# Mutational analysis of a minibinder against a Pamexvirus virion structural protein

The binder covers a largely helical face of a virion structural protein from Pamexvirus. Leucine, proline and methionine side chains give this surface a nonpolar centre, bordered by polar and charged residues and, on one side, by β-strands.

Target sequence: MAQELLALVAEVAEEMDGVELYPNYSGRAMFGRTCAGFTLDRDVTPLAFFGQLLEAANDMDAEDREAILSVLPEMMRDARTDAMGLGAILYFPSFYVPGFEG

Starting sequence of the 94-residue minibinder: GPPDIYEIDGEYVDADELIDRYPDNVFDVRLPGVESFDAVIDLLEEMVEAFNESGLPLDQVPLIIRITKEDDPDDTMYFVIVPEGDTMVLKRLS

Folding the sequences together gives this model.
């Protein structure tokens, strides 16, 4: 489930330098909903964020590692950035649960 | 085998020089349970393709990936992801 996967990514991101969880971000691609995002300092690129996530998978349980690795390319295709301060915020519109049900 | 040399910004460098120059951009991939480098290489290729499709800003510094088999630590490959033109490109270093 995308929400559980993002919770795992957020736990890993707590160990990353220059990366912070932003729990209630509403970018243009969210269509009025909110999602978790990750603020990136000026020196942290989106690709380096994924590199750190890939490295962290070394120490994950097999189930969590397989979940992360199996979705990584789709997660990267979905990634968006907006400017934030001197850096950016990285967020994933398709991997968040919608804000309400129709 | 021969030292791996590649071109970045018109300058030829090897893996050791890249690691010394960008120590914070070296990521070790040791993935327990992965049976072959081919699976990891396929993942890296798909990740680079996905990154280029994303529209995210290009990384202006090389990202170095060192892949080691857990059951044979001497069996190691190095890759680098660098910008070329409008995309990021995966290149094997060794």

All structures and changes in binding described here are computed from modelled interfaces, and none is measured. Each trial mutates the parent sequence, the best binder so far, and its mutations are carried forward only if the variant ranks higher.

## The second helix and its neighbours

Trial 1 changes M to R at position 47 and M to F at position 88. Binder M47, in the second helix, rests on target L54, L72 and M76, while M88 touches target L47. The prediction is essentially unchanged. R47 lies against target P73 and M76 and hydrogen-bonds to the backbone of L69, and F88 keeps the old contact. The long aliphatic stem of arginine may stand in for methionine.

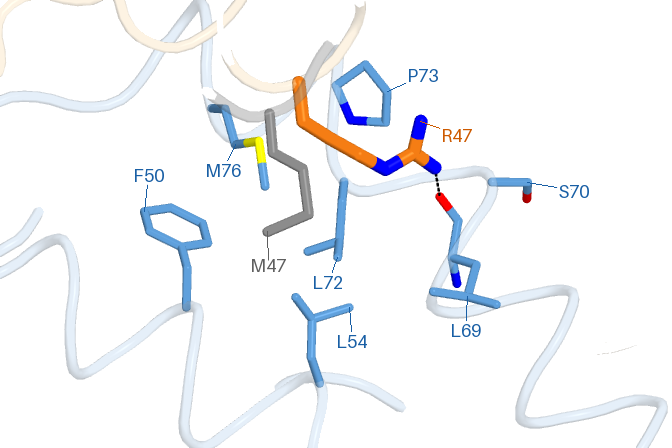
M to R at position 47 near target L69, P73 and M76, with the old side chain gray, the new one orange and target residues blue. Each close-up shows one of several predicted models, with close polar atoms joined by dashes; the discussion ignores those that don't recur across predictions.

Trial 2 combines A to G at position 50, which contacts target P73 and R77, with F to M at position 51, which contacts target L47 and M76. The variant ranks level with the parent sequence. G50 only grazes the target, but M51 retains both partners. A new backbone hydrogen bond from binder G55 to target A79 may offset contacts lost elsewhere.

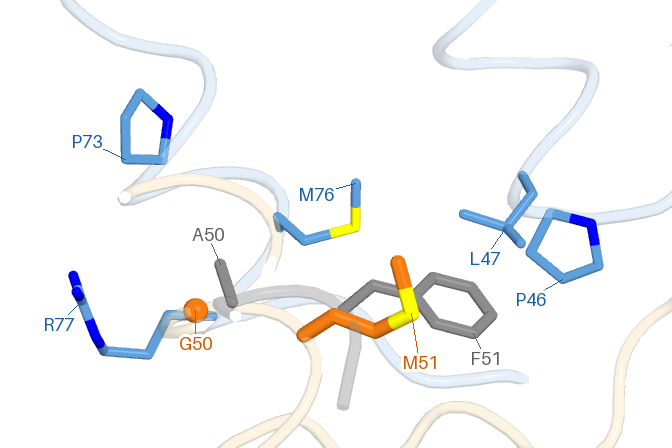
A to G at position 50 and F to M at position 51, with target L47, P73, M76 and R77.

Trial 3 introduces L to P at position 44 and L to R at position 56. Binder L44 scarcely reaches target L54, whereas L56, in the loop after the helix, nestles among target P46, A79, R80, T81 and L90. The predicted loss is large. The complex cannot be placed reliably, so the new contacts are unknown. Proline may break the helix, arginine may be unsuited to a partly nonpolar site, or both.

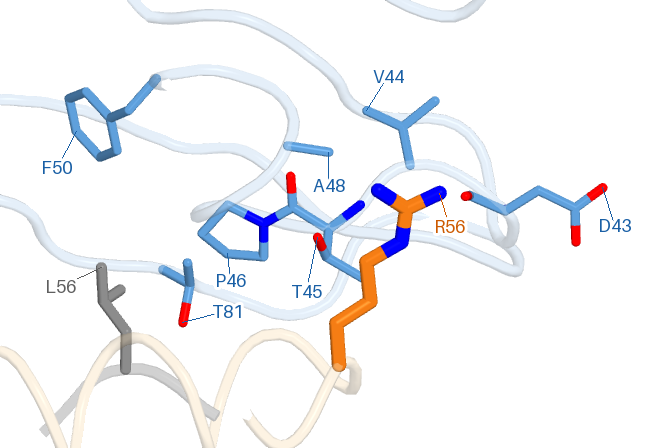
L to R at position 56, with the variant laid onto the earlier pose near target P46, F50 and T81.

## The first strand and the central patch

Trial 4 changes D to Y at position 28 and E to A at position 46. The backbone of binder D28 hydrogen-bonds to target E55 and N58, leaving its carboxylate near that of E55. Binder E46 touches target P73 and forms a salt bridge with R77. No clear change in affinity is expected. The backbone bonds and the P73 contact persist, and relief of one repulsion may be balanced by loss of the salt bridge.

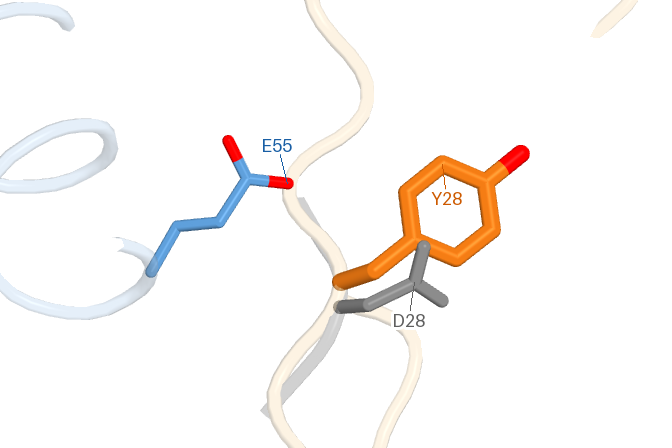
D to Y at position 28 beside target E55.

Trial 5 pairs M to F at position 47, over target L54, L72 and M76, with L to Y at position 63, against target L47. The modelled interface neither improves nor deteriorates. F47 spreads across target L47, F50, L72, P73 and M76, and Y63 hydrogen-bonds to target T45. These additions may be cancelled by the loss of salt bridges from binder R30 and E53.

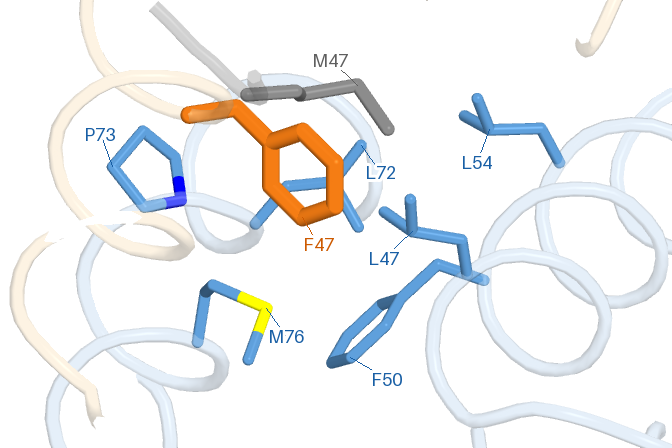
M to F at position 47 among target L47, F50, L72, P73 and M76.

Trial 6 makes a single mutation, D to V at position 28, replacing the aspartate that lies near target E55. The result is a predicted gain, and V28 enters the parent sequence. The backbone bonds to target E55 and N58 remain, and the backbone of binder R30 gains one to target R65. Valine probably helps by removing a charge repulsion while supplying a β-branched side chain well suited to a strand.

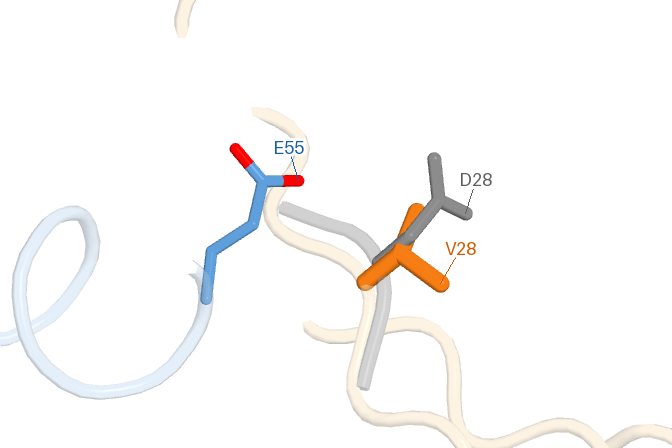
D to V at position 28 beside target E55.

Trial 7 changes P to L at position 3, a loop residue with no persistent target contact. The ranking stays about the same. Leucine does not engage the target either, which probably explains the indifference, although the bond from binder R30 to target R65 disappears.

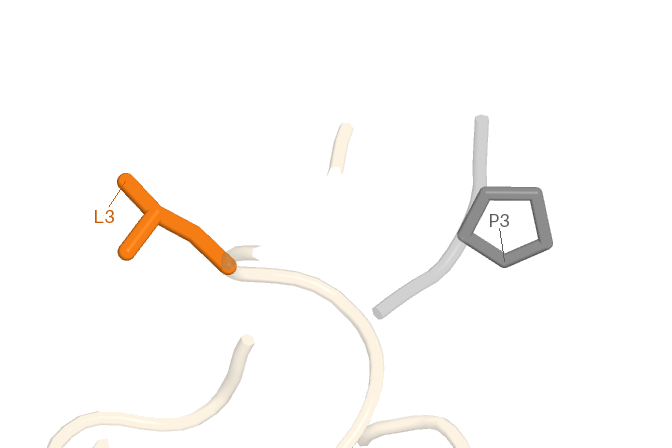
P to L at position 3, with the old binder laid onto the new pose and no target residue close enough to draw.

Trial 8 introduces V to F at position 28, whose backbone bonds to target E55 and N58, and V to I at position 29, which touches target L54. This variant comes out behind in the prediction. Both residues keep their partners, but binder F27 loses target E55 and binder R30 loses its bond to target R65. Extra bulk at either position may disturb how the strand sits.

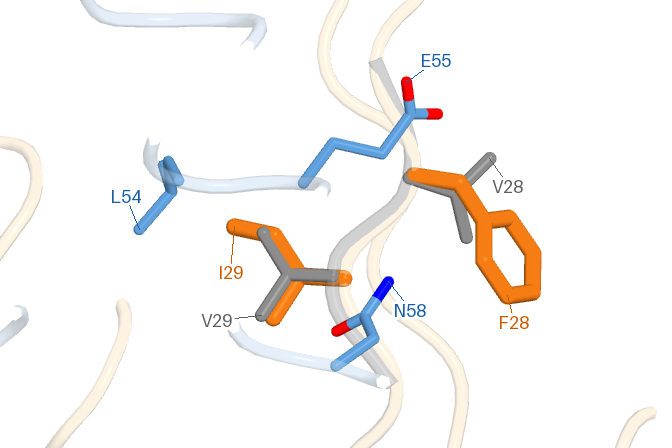
V to F at position 28 and V to I at position 29, with target L54, E55 and N58.

## The polar rim and the nonpolar contacts within it

Trial 9 changes P to K at position 32 and E to I at position 35. Binder P32 brushes target R65, and E35 forms a salt bridge with that arginine. The predicted effect is neutral. K32 hydrogen-bonds to the backbone of target N58 and I35 leans on R65, which may together compensate for the missing charge pair.

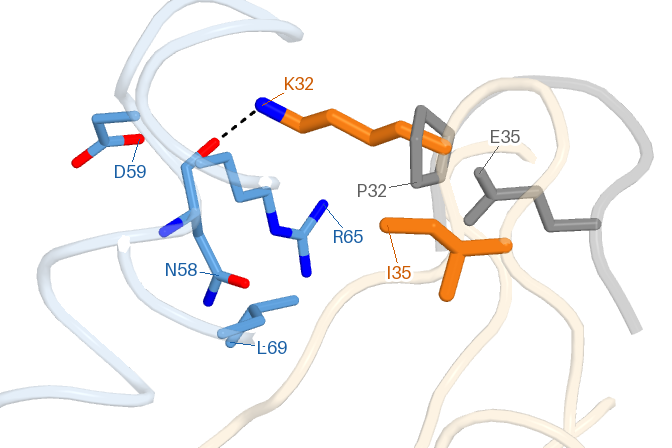
P to K at position 32 and E to I at position 35 near target N58 and R65.

Trial 10 combines F to Y at position 27, lying over target G51, Q52 and E55, with F to H at position 51, against target L47 and M76. The variant draws level in the prediction. Each ring keeps the same partners, suggesting that both sites accept a more polar aromatic side chain.

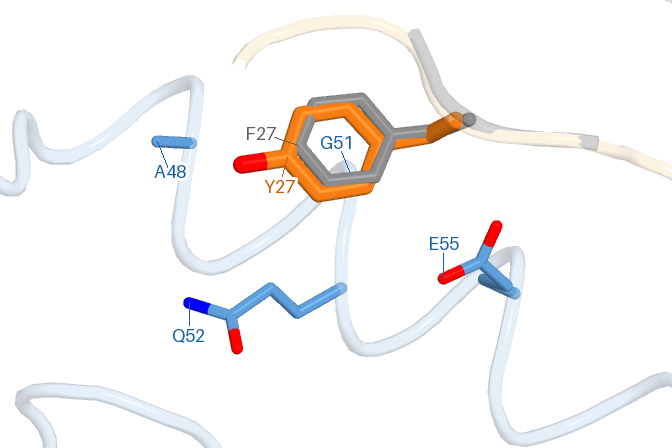
F to Y at position 27 over target G51, Q52 and E55.

Trial 11 introduces R to Y at position 30 and L to R at position 44. Binder R30 makes backbone bonds to target N58 and R65 and a salt bridge with target D59, while L44 only skims target L54. The modelled interface deteriorates sharply. Y30 retains just the bond to N58, R44 finds no stable partner, and binder V28 loses its bond to target E55. Because L44 has so little target contact, it may support the binder's own core, where a charge would be disruptive. The tyrosine could also contribute.

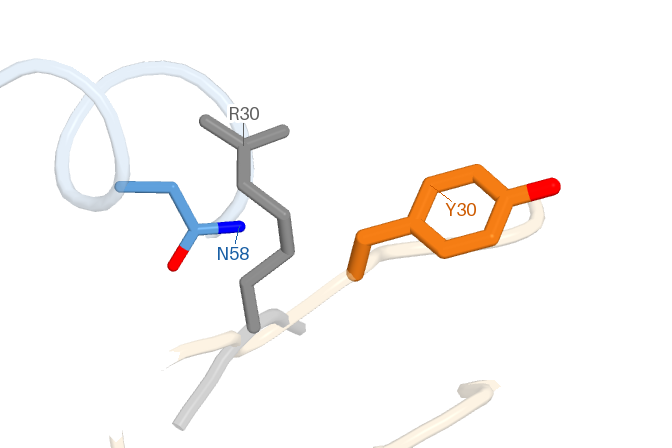
R to Y at position 30 beside target N58, with the old binder laid onto the new pose.

Trial 12 changes I to V at position 81, a third-strand residue resting on target L47. Predicted affinity holds steady. The shorter valine almost loses touch with L47, so this contact appears dispensable.

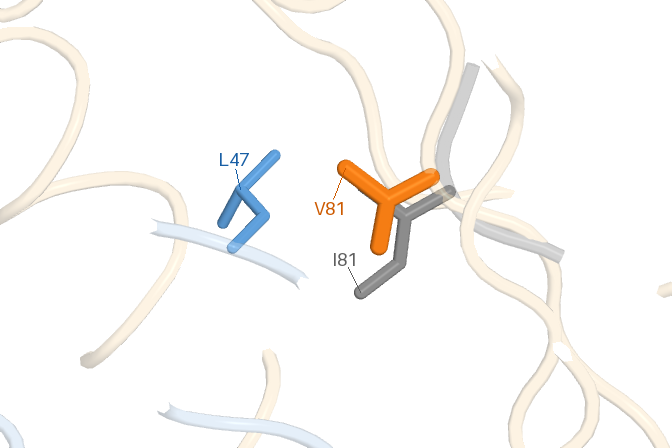
I to V at position 81 beside target L47.

Trial 13 pairs R to T at position 30, which engages target N58, D59 and R65, with A to V at position 50, next to target P73 and R77. There is no appreciable predicted gain or loss. T30 preserves both backbone bonds without the salt bridge, and V50 contacts target M76 and R77. The backbone at position 30 may therefore matter more than its charge.

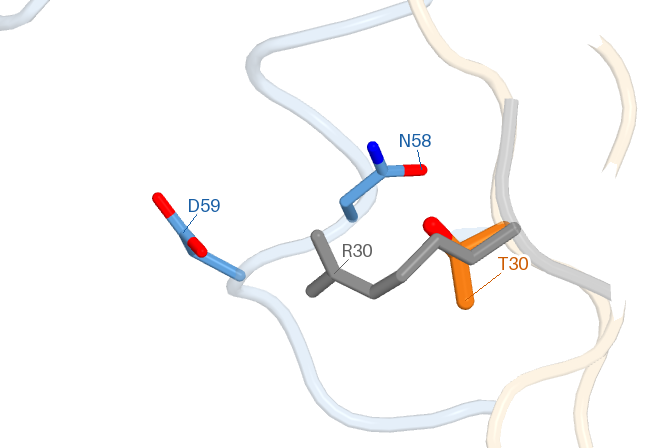
R to T at position 30 near target N58 and D59.

## The helical face and the adjoining loop

Trial 14 changes E to S at position 46, where the glutamate of the current parent sequence contacts only target P73. The two designs rank alike. Serine maintains that contact, which apparently needs little side-chain length.

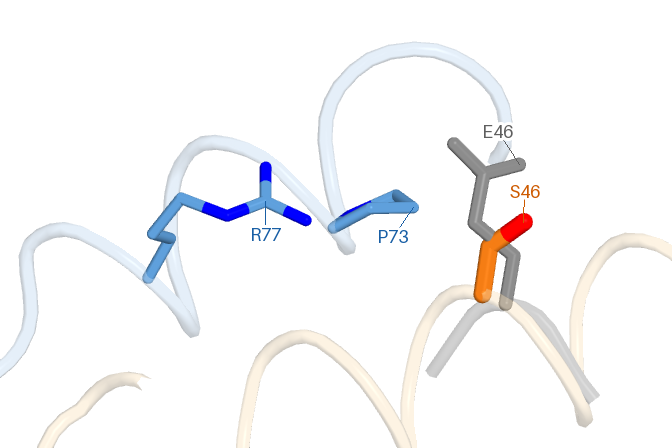
E to S at position 46 near target P73 and R77.

Trial 15 introduces I to E at position 8, a loop site without lasting target contact, and F to Y at position 51, against target L47 and M76. The pair is expected to enhance affinity, and both mutations join the parent sequence. E8 stays off the interface and Y51 keeps the same partners. Elsewhere, binder L56 gains target L90, and binder R30 adds a hydrogen bond to the backbone of target N58. A subtle resettling is plausible, but the contacts do not reveal which mutation is responsible.

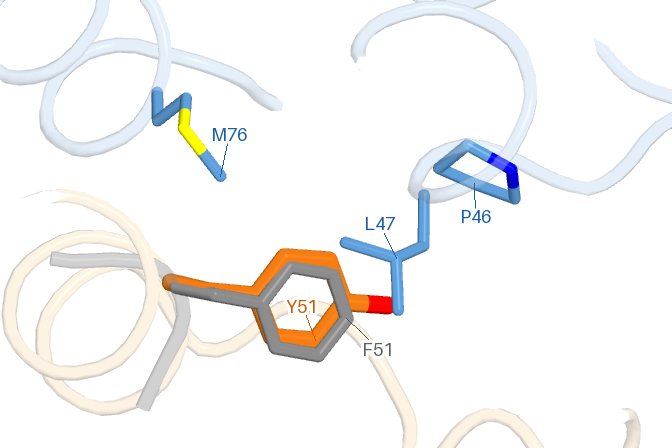
F to Y at position 51 among target P46, L47 and M76.

Trial 16 combines L to W at position 56, seated on target A79, R80, T81 and L90, with I to Y at position 81, on target L47. The variant ranks lower. W56 trades R80 and T81 for target P46 and F50 and hydrogen-bonds to the backbone of A79, while Y81 stays on L47. Binder D59, however, loses its hydrogen bond to target T45 and its contact with L47. One or both large rings may displace the loop.

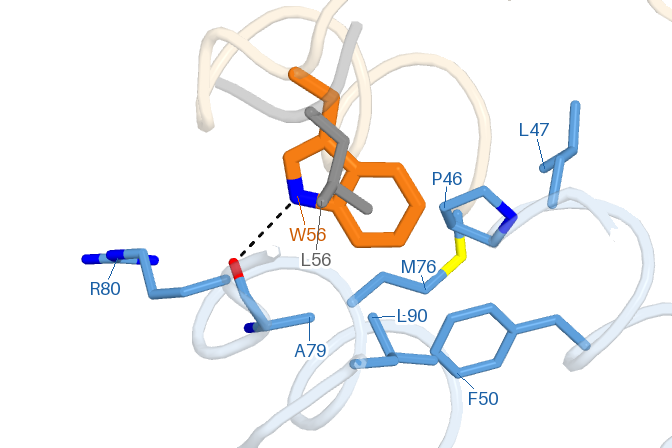
L to W at position 56 among target P46, F50, A79 and L90.

Trial 17 changes R to N at position 30, which engages target N58, D59 and R65, and L to D at position 43, which covers target L69 and P73. A predicted loss follows. N30 keeps its backbone bonds but not the salt bridge, and D43 makes no lasting target contact. Since threonine is tolerated at position 30 without that bridge, the likelier cause is a charge replacing nonpolar packing at position 43.

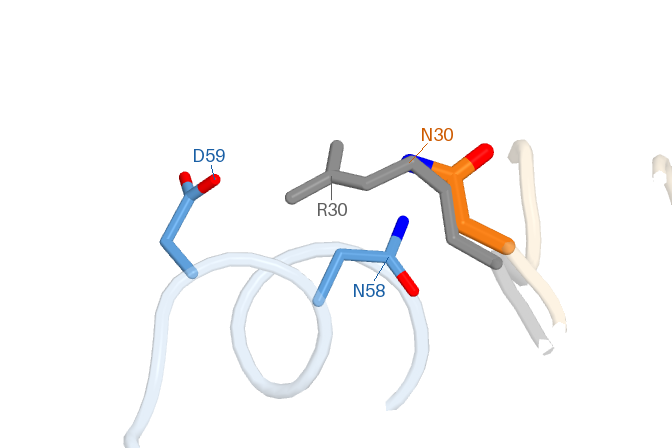
R to N at position 30 near target N58 and D59.

Trial 18 introduces L to Y at position 31, in marginal contact with target R65, and L to V at position 56, on target A79, R80, T81 and L90. The modelled interface is comparable to that of the parent sequence. Y31 hydrogen-bonds to the backbone of target L54 and touches A57, N58, R65 and L69, while V56 exchanges target L90 for P46. Hydrogen bonds lost from binder R30 may offset the added packing.

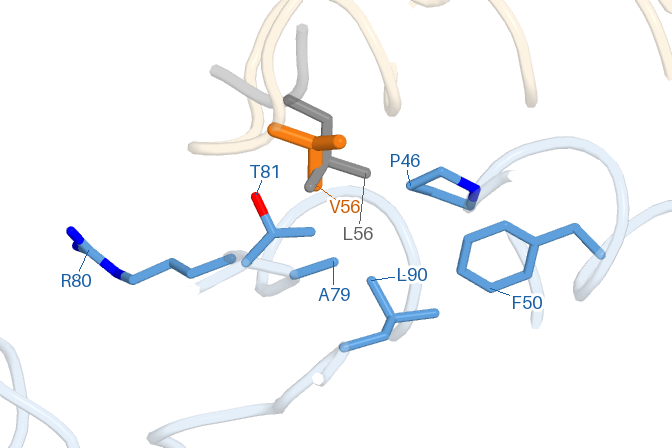
L to V at position 56 among target P46, A79, R80, T81 and L90.

Trial 19 changes F to Y at position 37 and V to R at position 40, two second-helix sites with no consistent target contact. The variant comes out ahead in the prediction, and both mutations are retained. Y37 remains off the interface, whereas R40 forms a salt bridge with target E66 despite lying near target R65. Binder E46 also regains its bridge to target R77, although binder R30 loses its own to target D59. The new pairing with E66 is a plausible cause, but the two mutations are not tested separately.

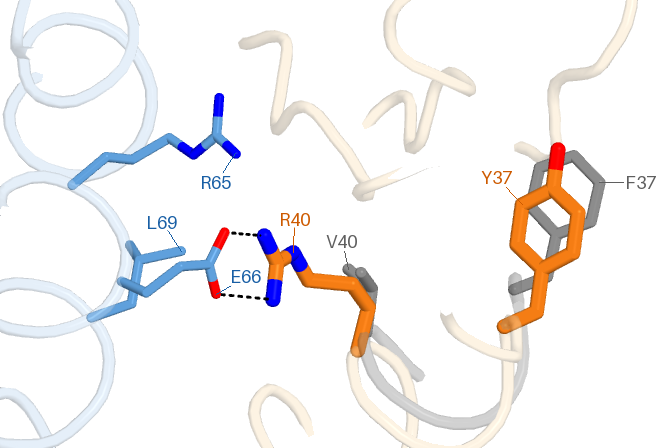
V to R at position 40 and F to Y at position 37, with target R65, E66 and L69.

## The interface as a whole

The best design carries E8, V28, Y37, R40 and Y51, and it ranks far above the starting design in the prediction.

Final sequence: GPPDIYEEDGEYVDADELIDRYPDNVFVVRLPGVESYDARIDLLEEMVEAYNESGLPLDQVPLIIRITKEDDPDDTMYFVIVPEGDTMVLKRLS

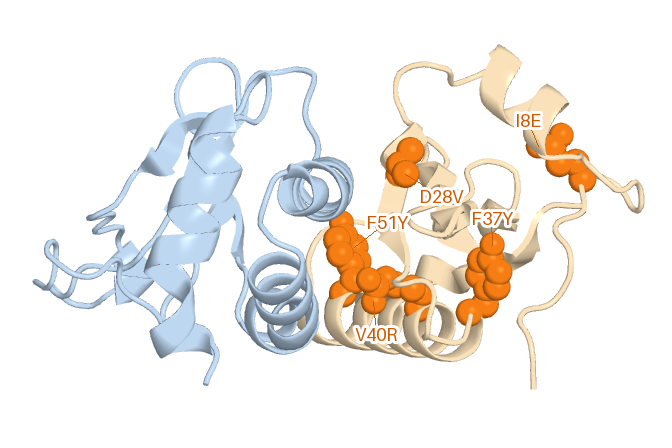
The final complex, with the target pale blue, the binder pale orange and side chains that differ from the start as orange spheres.

The predictions favor a binder that covers the nonpolar centre with its second helix. Position 43 appears to need a hydrophobic side chain for target L69 and P73. Position 47 accepts long or aromatic side chains over target M76, and position 51 accepts methionine or a ring against target L47 and M76, with tyrosine in the best design. At position 56, a moderate aliphatic residue such as leucine or valine suits the site around target A79 and T81.

At the rim, the predictions favor backbone hydrogen bonds from binder positions 28 and 30 to target E55 and N58, with compact, uncharged valines at 28 and 29 and an aromatic ring at 27. Complementary charges complete the modelled interface, with binder R40 facing target E66 and glutamates, individually dispensable, facing target R77.

The predictions argue against aspartate at position 28, beside target E55. On the less direct evidence of paired mutations, they also disfavor an acid at 43, proline or arginine at 44, arginine or tryptophan at 56, tyrosine at 30 or 81, and added bulk at 28 and 29.